The target is a bacterial PIN domain-containing protein, or possibly one domain of it. The binder, a nanobody, sits on a helical surface where acidic and hydrophobic side chains lie close together.

Target sequence: MKKTDFYILDTKTLISAIILPDSVARKAFDKARISGQIVVSKETLDEFNGVLVRPKFDKYIPLDLRLEIIEEFEFVVKHISPKYTITDCRDEKDNKFLELALTVKAKAIITGDKDLLTLNPYHDILIINANEFLLTN

Starting nanobody: QVQLVESGGGLVQPRGSLRLSCAASGFTSSISIYSWYRQAPGKEREMVSTILKIFKSTNYSDSVKGRFTISRDNAKNTVYLHMNSLKPEDTAVYYCNARARGDNPWGQGTQVTVSS

Predicted complex (target, then binder):
């Protein structure tokens, strides 16, 4: 039986991957898509979409192209409804990534956030940055 | 009024080839995603192939992988499905789907029949 590896990228890592095509974040995003399946919840997707449309990004990518990116992102990711409420992260806005990860038994959360990184490993789930993820097999 | 019009279906012998086309009109936003689906009699509609604009990914169902090729011409707002090595089990109505911001219509379908 073949097992699909599920990956979660936090919002900052996703934004960096979109805005900076030559970045480590972009390479991690591409690796996660190729080697497994990126998952989102309504809450994580809403945060990503809400950030990506902000006017501060107009100087990097025109809004109409960012809206197209949102459409394609929503199409390629797996949408999950979390089963848990978690309060383990010091920054409460980051608990949604833990809830999603535990629900799908994710292989990794890819993040640069110190509050999430200090929880590594979270059960059997890796919490590692993009550089560390690129070094995994 | 947004529209998708499929063409290129017909009757073909096994191991033959067909090229399906789907012309899009009336969209106010760029089309991000084209997909081909098919529905055989008595079966549910199933995905055949998908092609993305920005991520430039193509995807195929296992049943058609290696035999079918999806491509798009953005200047013409048209998506194609090149079908090679056709089998009787490829017999179905083939539907085009397009996804743009605010619009996700379906075409009316084109019949492909592979004789046994």
């Amino acid at each position: 039986m073949k097992k699909t590896d599920f990956y979660i990228l936090d919002t900052k890592t996703l934004i960096s991957a979109i805005i900076l095509p030559d970045s480590v974040a972009r390479k991690a995003f591409d690796k996660a898509r190729i080697s497994g399946q990126i998952v989102v919840s309504k809450e994580t997707l809403d945060e990503f979409n809400g950030v990506l449309v902000r006017p501060k990004f107009d100087k990097y990518i025109p809004l109409d192209l960012r809206l197209e990116i949102i459409e394609e992102f929503e199409f390629v990711v797996k949408h999950i409804s979390p089963k848990y409420t978690i309060t383990d992260c010091r920054d409460e806005k980051d608990n949604k990534f833990l809830e999603l990860a535990l629900t799908v038994k994710a292989k990794a959360i890819i993040t640069g956030d110190k509050d999430l990184l200090t929880l590594n490993p979270y059960h059997d789930i890796l919490i590692i940055n993009a550089n560390e993820f690129l070094l995994t097999n | 009024q947004v529209q998708l019009v499929e063409s290129g279906g017909g009757l073909v012998q096994p191991r033959g080839s067909l090229r399906l086309s789907c012309a899009a009109s009336g969209f106010t936003s760029s089309i991000s995603i084209y997909s081909w689906y098919r529905q055989a009699p008595g079966k549910e509609r199933e995905m055949v192939s998908t092609i993305l604009k920005i991520f430039k990914s193509t995807n195929y169902s296992d049943s058609v992988k290696g035999r079918f090729t999806i491509s798009r011409d953005n200047a013409k707002n048209t998506v194609y499905l090149h079908m090679n090595s056709l089998k009787p089990e490829d017999t179905a109505v083939y539907y085009c789907n397009a996804r743009a911001r605010g619009d996700n219509p379906w075409g009316q379908g084109t019949q492909v029949t592979v004789s046994s």

Numbering runs sequentially along each chain rather than following an antibody scheme. The target's site includes acidic Asp64, Glu68, Glu71 and Glu72, hydrophobic Leu65, Ile69, Phe73, Phe75 and Val76, and basic Arg33. All structures and changes in binding here are computed, and none has been checked by experiment. Each nanobody mutant is made from, and compared with, the best design so far, called the reference.

Problem. Are S30A in CDR1 and F55Y in CDR2 together predicted to help or hurt binding?

Solution. They hurt, so the reference stays. Ala30, like serine, only grazes target Glu68, and Tyr55 keeps phenylalanine's contacts with target Ile18, Phe29 and Glu72. In CDR3, Arg101 gains a hydrogen bond to the target's Asp64 backbone, but Arg99 loses its salt bridge to target Glu71. That loss may matter, though neither mutation can be singled out.

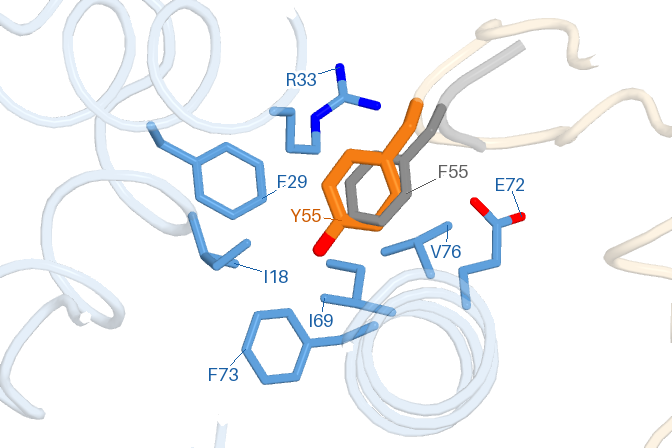
F55Y near Ile18, Phe29 and Glu72, with the old side chain gray, the new one orange and target residues blue. Only one of the repeated predictions is pictured each time, with dashes for its possible hydrogen bonds; some don't hold up in repeat predictions, and the text doesn't count them.

Problem. Is the CDR2 mutant T50P predicted to bind worse than the reference?

Solution. No, it is better, and becomes the reference. Proline rests against target Phe75 as threonine does, and the binder's framework Met47 now joins it. A nonpolar ring probably suits this aromatic surface better than a hydroxyl-bearing side chain.

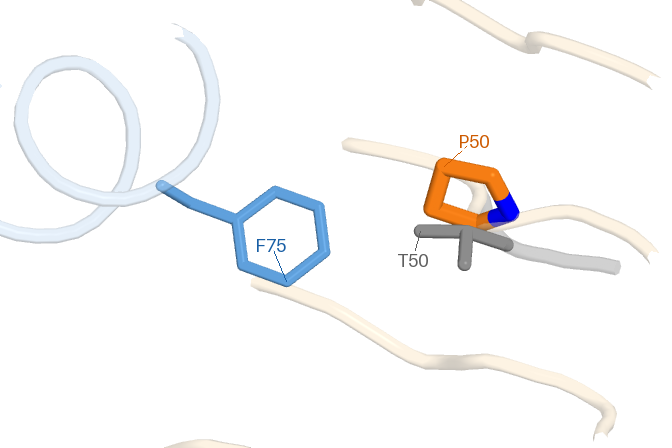
T50P beside target Phe75.

Problem. Is predicted binding lower or higher after S32G and S35R in CDR1?

Solution. Far lower, and both are dropped. In the reference, Ser32 brushes target Glu68, Glu71 and Glu72, while Ser35 brushes target Phe75. The mutant cannot be placed reliably on the target. Glycine might loosen the loop, or arginine might crowd the interface, but there are no dependable contacts to tell.

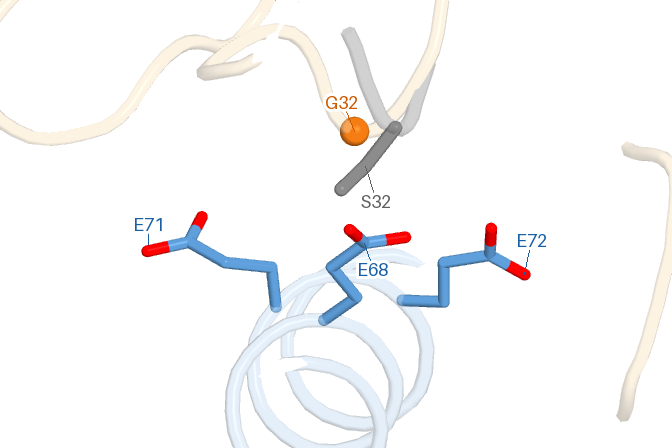
S32G near target Glu68, Glu71 and Glu72, with the mutant laid onto the reference's pose.

Problem. Does S57E in CDR2 improve modelled complementarity with the target?

Solution. Yes, predicted binding improves, and this mutant becomes the reference. Serine's hydrogen bond to target Arg33 becomes a salt bridge, and the binder's Phe55 also settles against that arginine. Charge pairing is the likely benefit: even a largely acidic site can reward a well-placed acid.

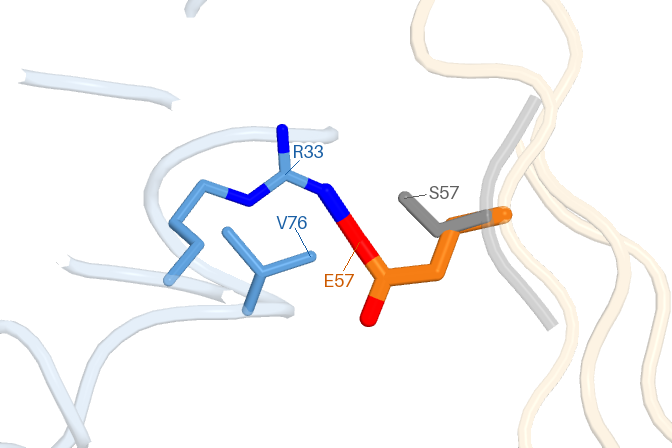
S57E with target Arg33 and Val76.

Problem. For predicted binding, is S35T in CDR1 with R99Y in CDR3 an upgrade or a downgrade?

Solution. A large downgrade, so the reference stands. Thr35 loses serine's faint touch on target Phe75. Tyr99 lies against target Glu71 as arginine does, and the binder's Ser32 gains a hydrogen bond to target Glu72. Removing positive charge beside a glutamate could be costly, as could branching at position 35; the two effects cannot be separated.

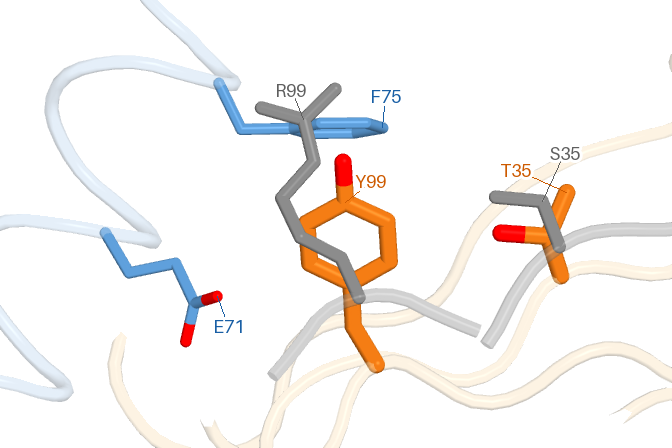
R99Y and S35T with target Glu71 and Phe75.

Problem. Is R101G in CDR3 expected to help or hurt?

Solution. Neither, and it is not kept. Arginine's contact with target Leu67 gives way to a hydrogen bond from the glycine backbone to target Glu71. The binder's Ser32 gains a bond to target Glu72, while its Phe55 leaves target Arg33. These exchanges apparently balance, suggesting that the Arg101 side chain is dispensable.

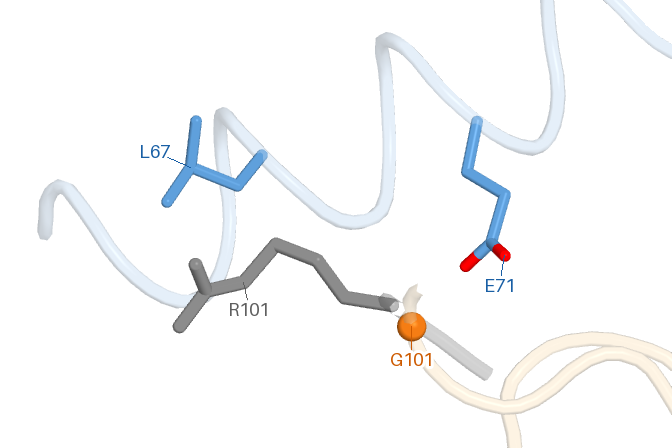
R101G near target Leu67 and Glu71.

Problem. Is the mutant with I54V in CDR2 and D103L in CDR3 predicted to bind worse than the reference?

Solution. No, it is better, and both mutations carry forward. Valine gives up target Ile69 but keeps Leu65, Glu68 and the backbone hydrogen bond to Glu72. The binder's Ser30 gains a bond to target Glu68, while its Phe55 leaves target Phe29 and Arg33. Position 103 makes no lasting contact either way, although removing its negative charge could ease repulsion from the acidic site. Either mutation may be responsible.

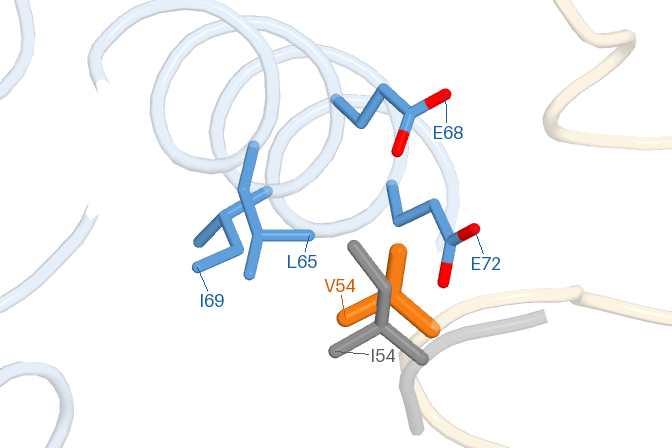
I54V among target Leu65, Glu68, Ile69 and Glu72.

Problem. Is predicted binding lower or higher after V54Y?

Solution. Lower, so valine stays. Tyrosine keeps the backbone bond to target Glu72, reaches target Ile69 and hydrogen-bonds to the target's Ile18 backbone. The binder's Phe55 also picks up target Ile18 and Phe29. However, valine's packing against target Leu65, Glu68 and Glu72 disappears, suggesting that a compact aliphatic group fits this spot better.

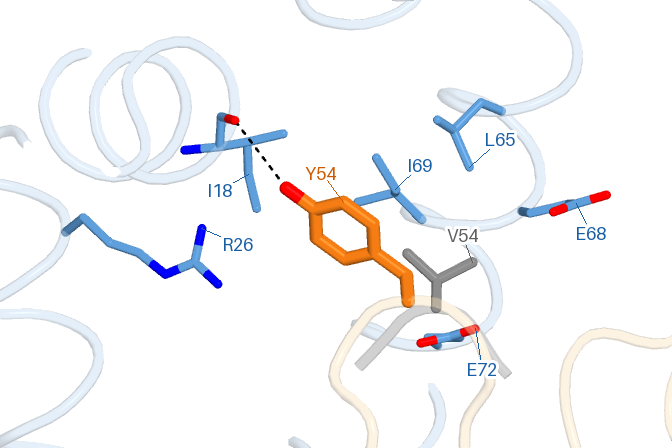
V54Y with target Ile18, Leu65, Glu68, Ile69 and Glu72.

Problem. Does F55N improve modelled complementarity at the interface?

Solution. No, predicted binding worsens sharply, and phenylalanine is retained. Phe55 nestles against target Glu72, Phe73 and Val76, with its backbone bonded to Glu72. Asparagine holds no consistent contact, and the nanobody docks differently. The hydrophobic ring probably anchors CDR2 in a way that a small polar amide cannot.

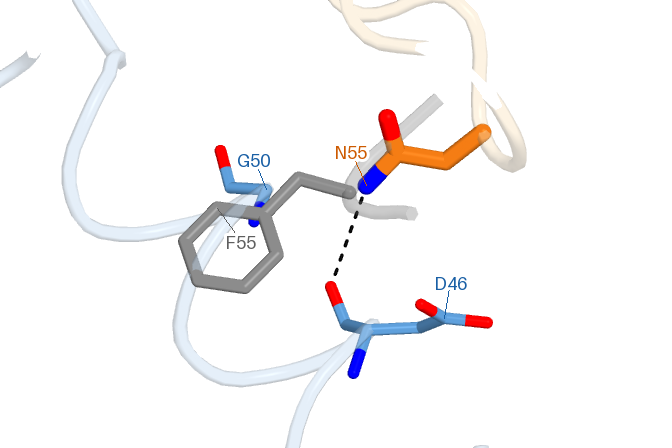
F55N with target Asp46 and Gly50, the reference binder laid onto the mutant's pose.

Problem. For predicted binding, is S32E an upgrade or a downgrade?

Solution. A severe downgrade, and it is discarded. Ser32 hydrogen-bonds to target Glu72 in the reference, whereas the mutant finds no trustworthy binding position. A plausible cause is repulsion between the new carboxylate and target Glu68, Glu71 and Glu72.

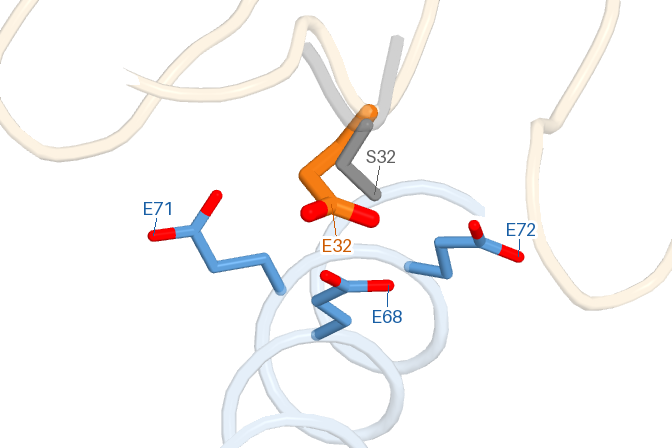
S32E near target Glu68, Glu71 and Glu72.

Problem. Is E57A predicted to help or hurt?

Solution. It hurts greatly, so glutamate remains. The salt bridge to target Arg33 dwindles to a glancing contact. The binder's Val54 shifts from target Glu68 toward Ile69, and its Phe55 from target Val76 toward Ile18 and Phe29. Unlike serine or glutamate, alanine has no polar group to engage the arginine, which likely explains the loss.

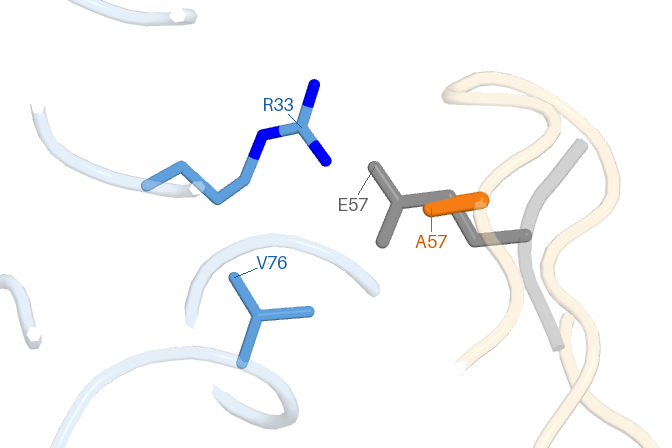
E57A with target Arg33 and Val76.

Problem. Is the mutant combining S32H and F55Y expected to bind worse than the reference?

Solution. Yes, much worse, and neither mutation is kept. His32 trades serine's bond with target Glu72 for one with Glu71, and leans on Glu68. Tyr55 keeps phenylalanine's contacts and adds target Ile18, Phe29 and Ile69. Meanwhile, the binder's Ser30 and Val54 both lose target Glu68. The larger side chains may displace the loops, though neither is tested alone.

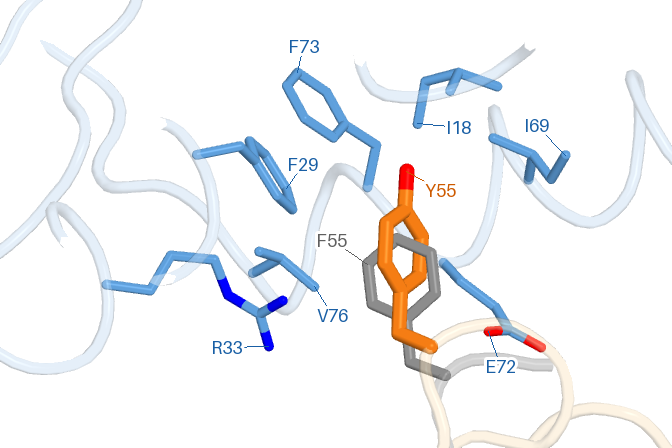
F55Y among target Ile18, Phe29, Ile69, Glu72, Phe73 and Val76.

Problem. Is predicted binding lower or higher after L52M in CDR2?

Solution. Much lower, so leucine stays. Both side chains touch target Glu72, but methionine exchanges Phe75 for Val76. Neighboring binder residues rearrange, and Glu57 loses its salt bridge to target Arg33. Leucine's branched shape seems to hold the loop in register, which hydrophobicity alone does not ensure.

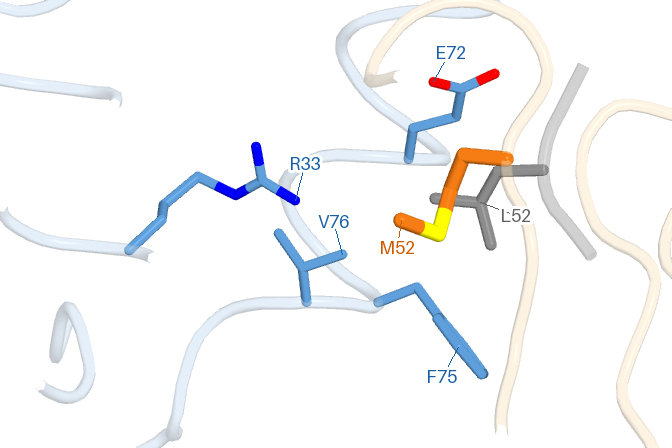
L52M with target Arg33, Glu72, Phe75 and Val76.

Problem. Does S30W improve modelled complementarity with the target?

Solution. No, predicted binding is essentially unchanged, and the reference stands. Serine's hydrogen bond to target Glu68 vanishes, and tryptophan finds no stable partner. The bond apparently contributes little, and this position seems to have room for bulk.

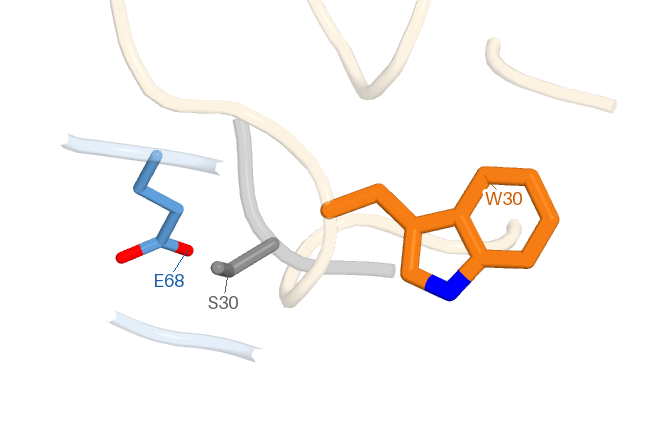
S30W near target Glu68.

Problem. For predicted binding, is S35N an upgrade or a downgrade?

Solution. A downgrade, so serine is retained. Both residues merely skim target Phe75, while the binder's Val54 loses contact with target Glu68. The contacts offer little explanation, though a larger side chain here may disturb its neighbors.

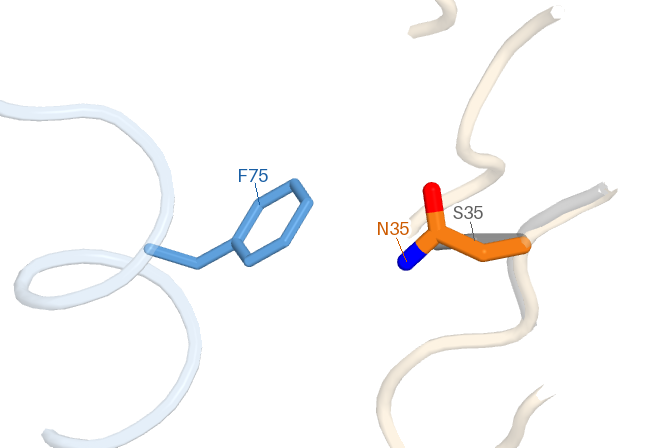
S35N beside target Phe75.

The best design carries T50P, I54V, S57E and D103L. It has a confidently modelled interface and is predicted to bind far better than the starting nanobody.

Final sequence: QVQLVESGGGLVQPRGSLRLSCAASGFTSSISIYSWYRQAPGKEREMVSPILKVFKETNYSDSVKGRFTISRDNAKNTVYLHMNSLKPEDTAVYYCNARARGLNPWGQGTQVTVSS

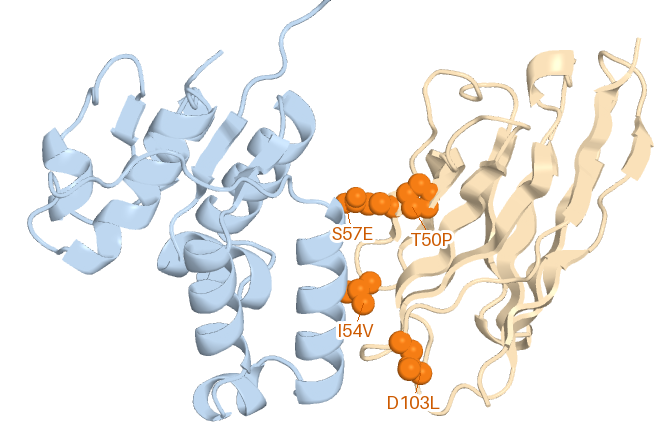
The final complex, with the target pale blue, the binder pale orange and side chains that differ from the start as orange spheres.

The predictions favor an interface carried by CDR2, with the backbone of binder residues 53 to 55 hydrogen-bonded to target Glu72. They favor nonpolar cover for target Phe75 from Ile33, Met47, Pro50 and branched Leu52, a compact aliphatic residue at 54, and phenylalanine at 55 against target Phe73 and Val76. For charge, they favor Glu57 opposite target Arg33, while Lys53 pairs with target Glu68 and Arg99 lies beside target Glu71.

Small serines look safest at binder positions 32 and 35, although several alternatives are tested only in pairs. Positions 30 and 101 appear more forgiving. The predictions discourage an acid at 32, methionine at 52, tyrosine at 54, a small polar residue at 55 and any loss of the polar link to target Arg33.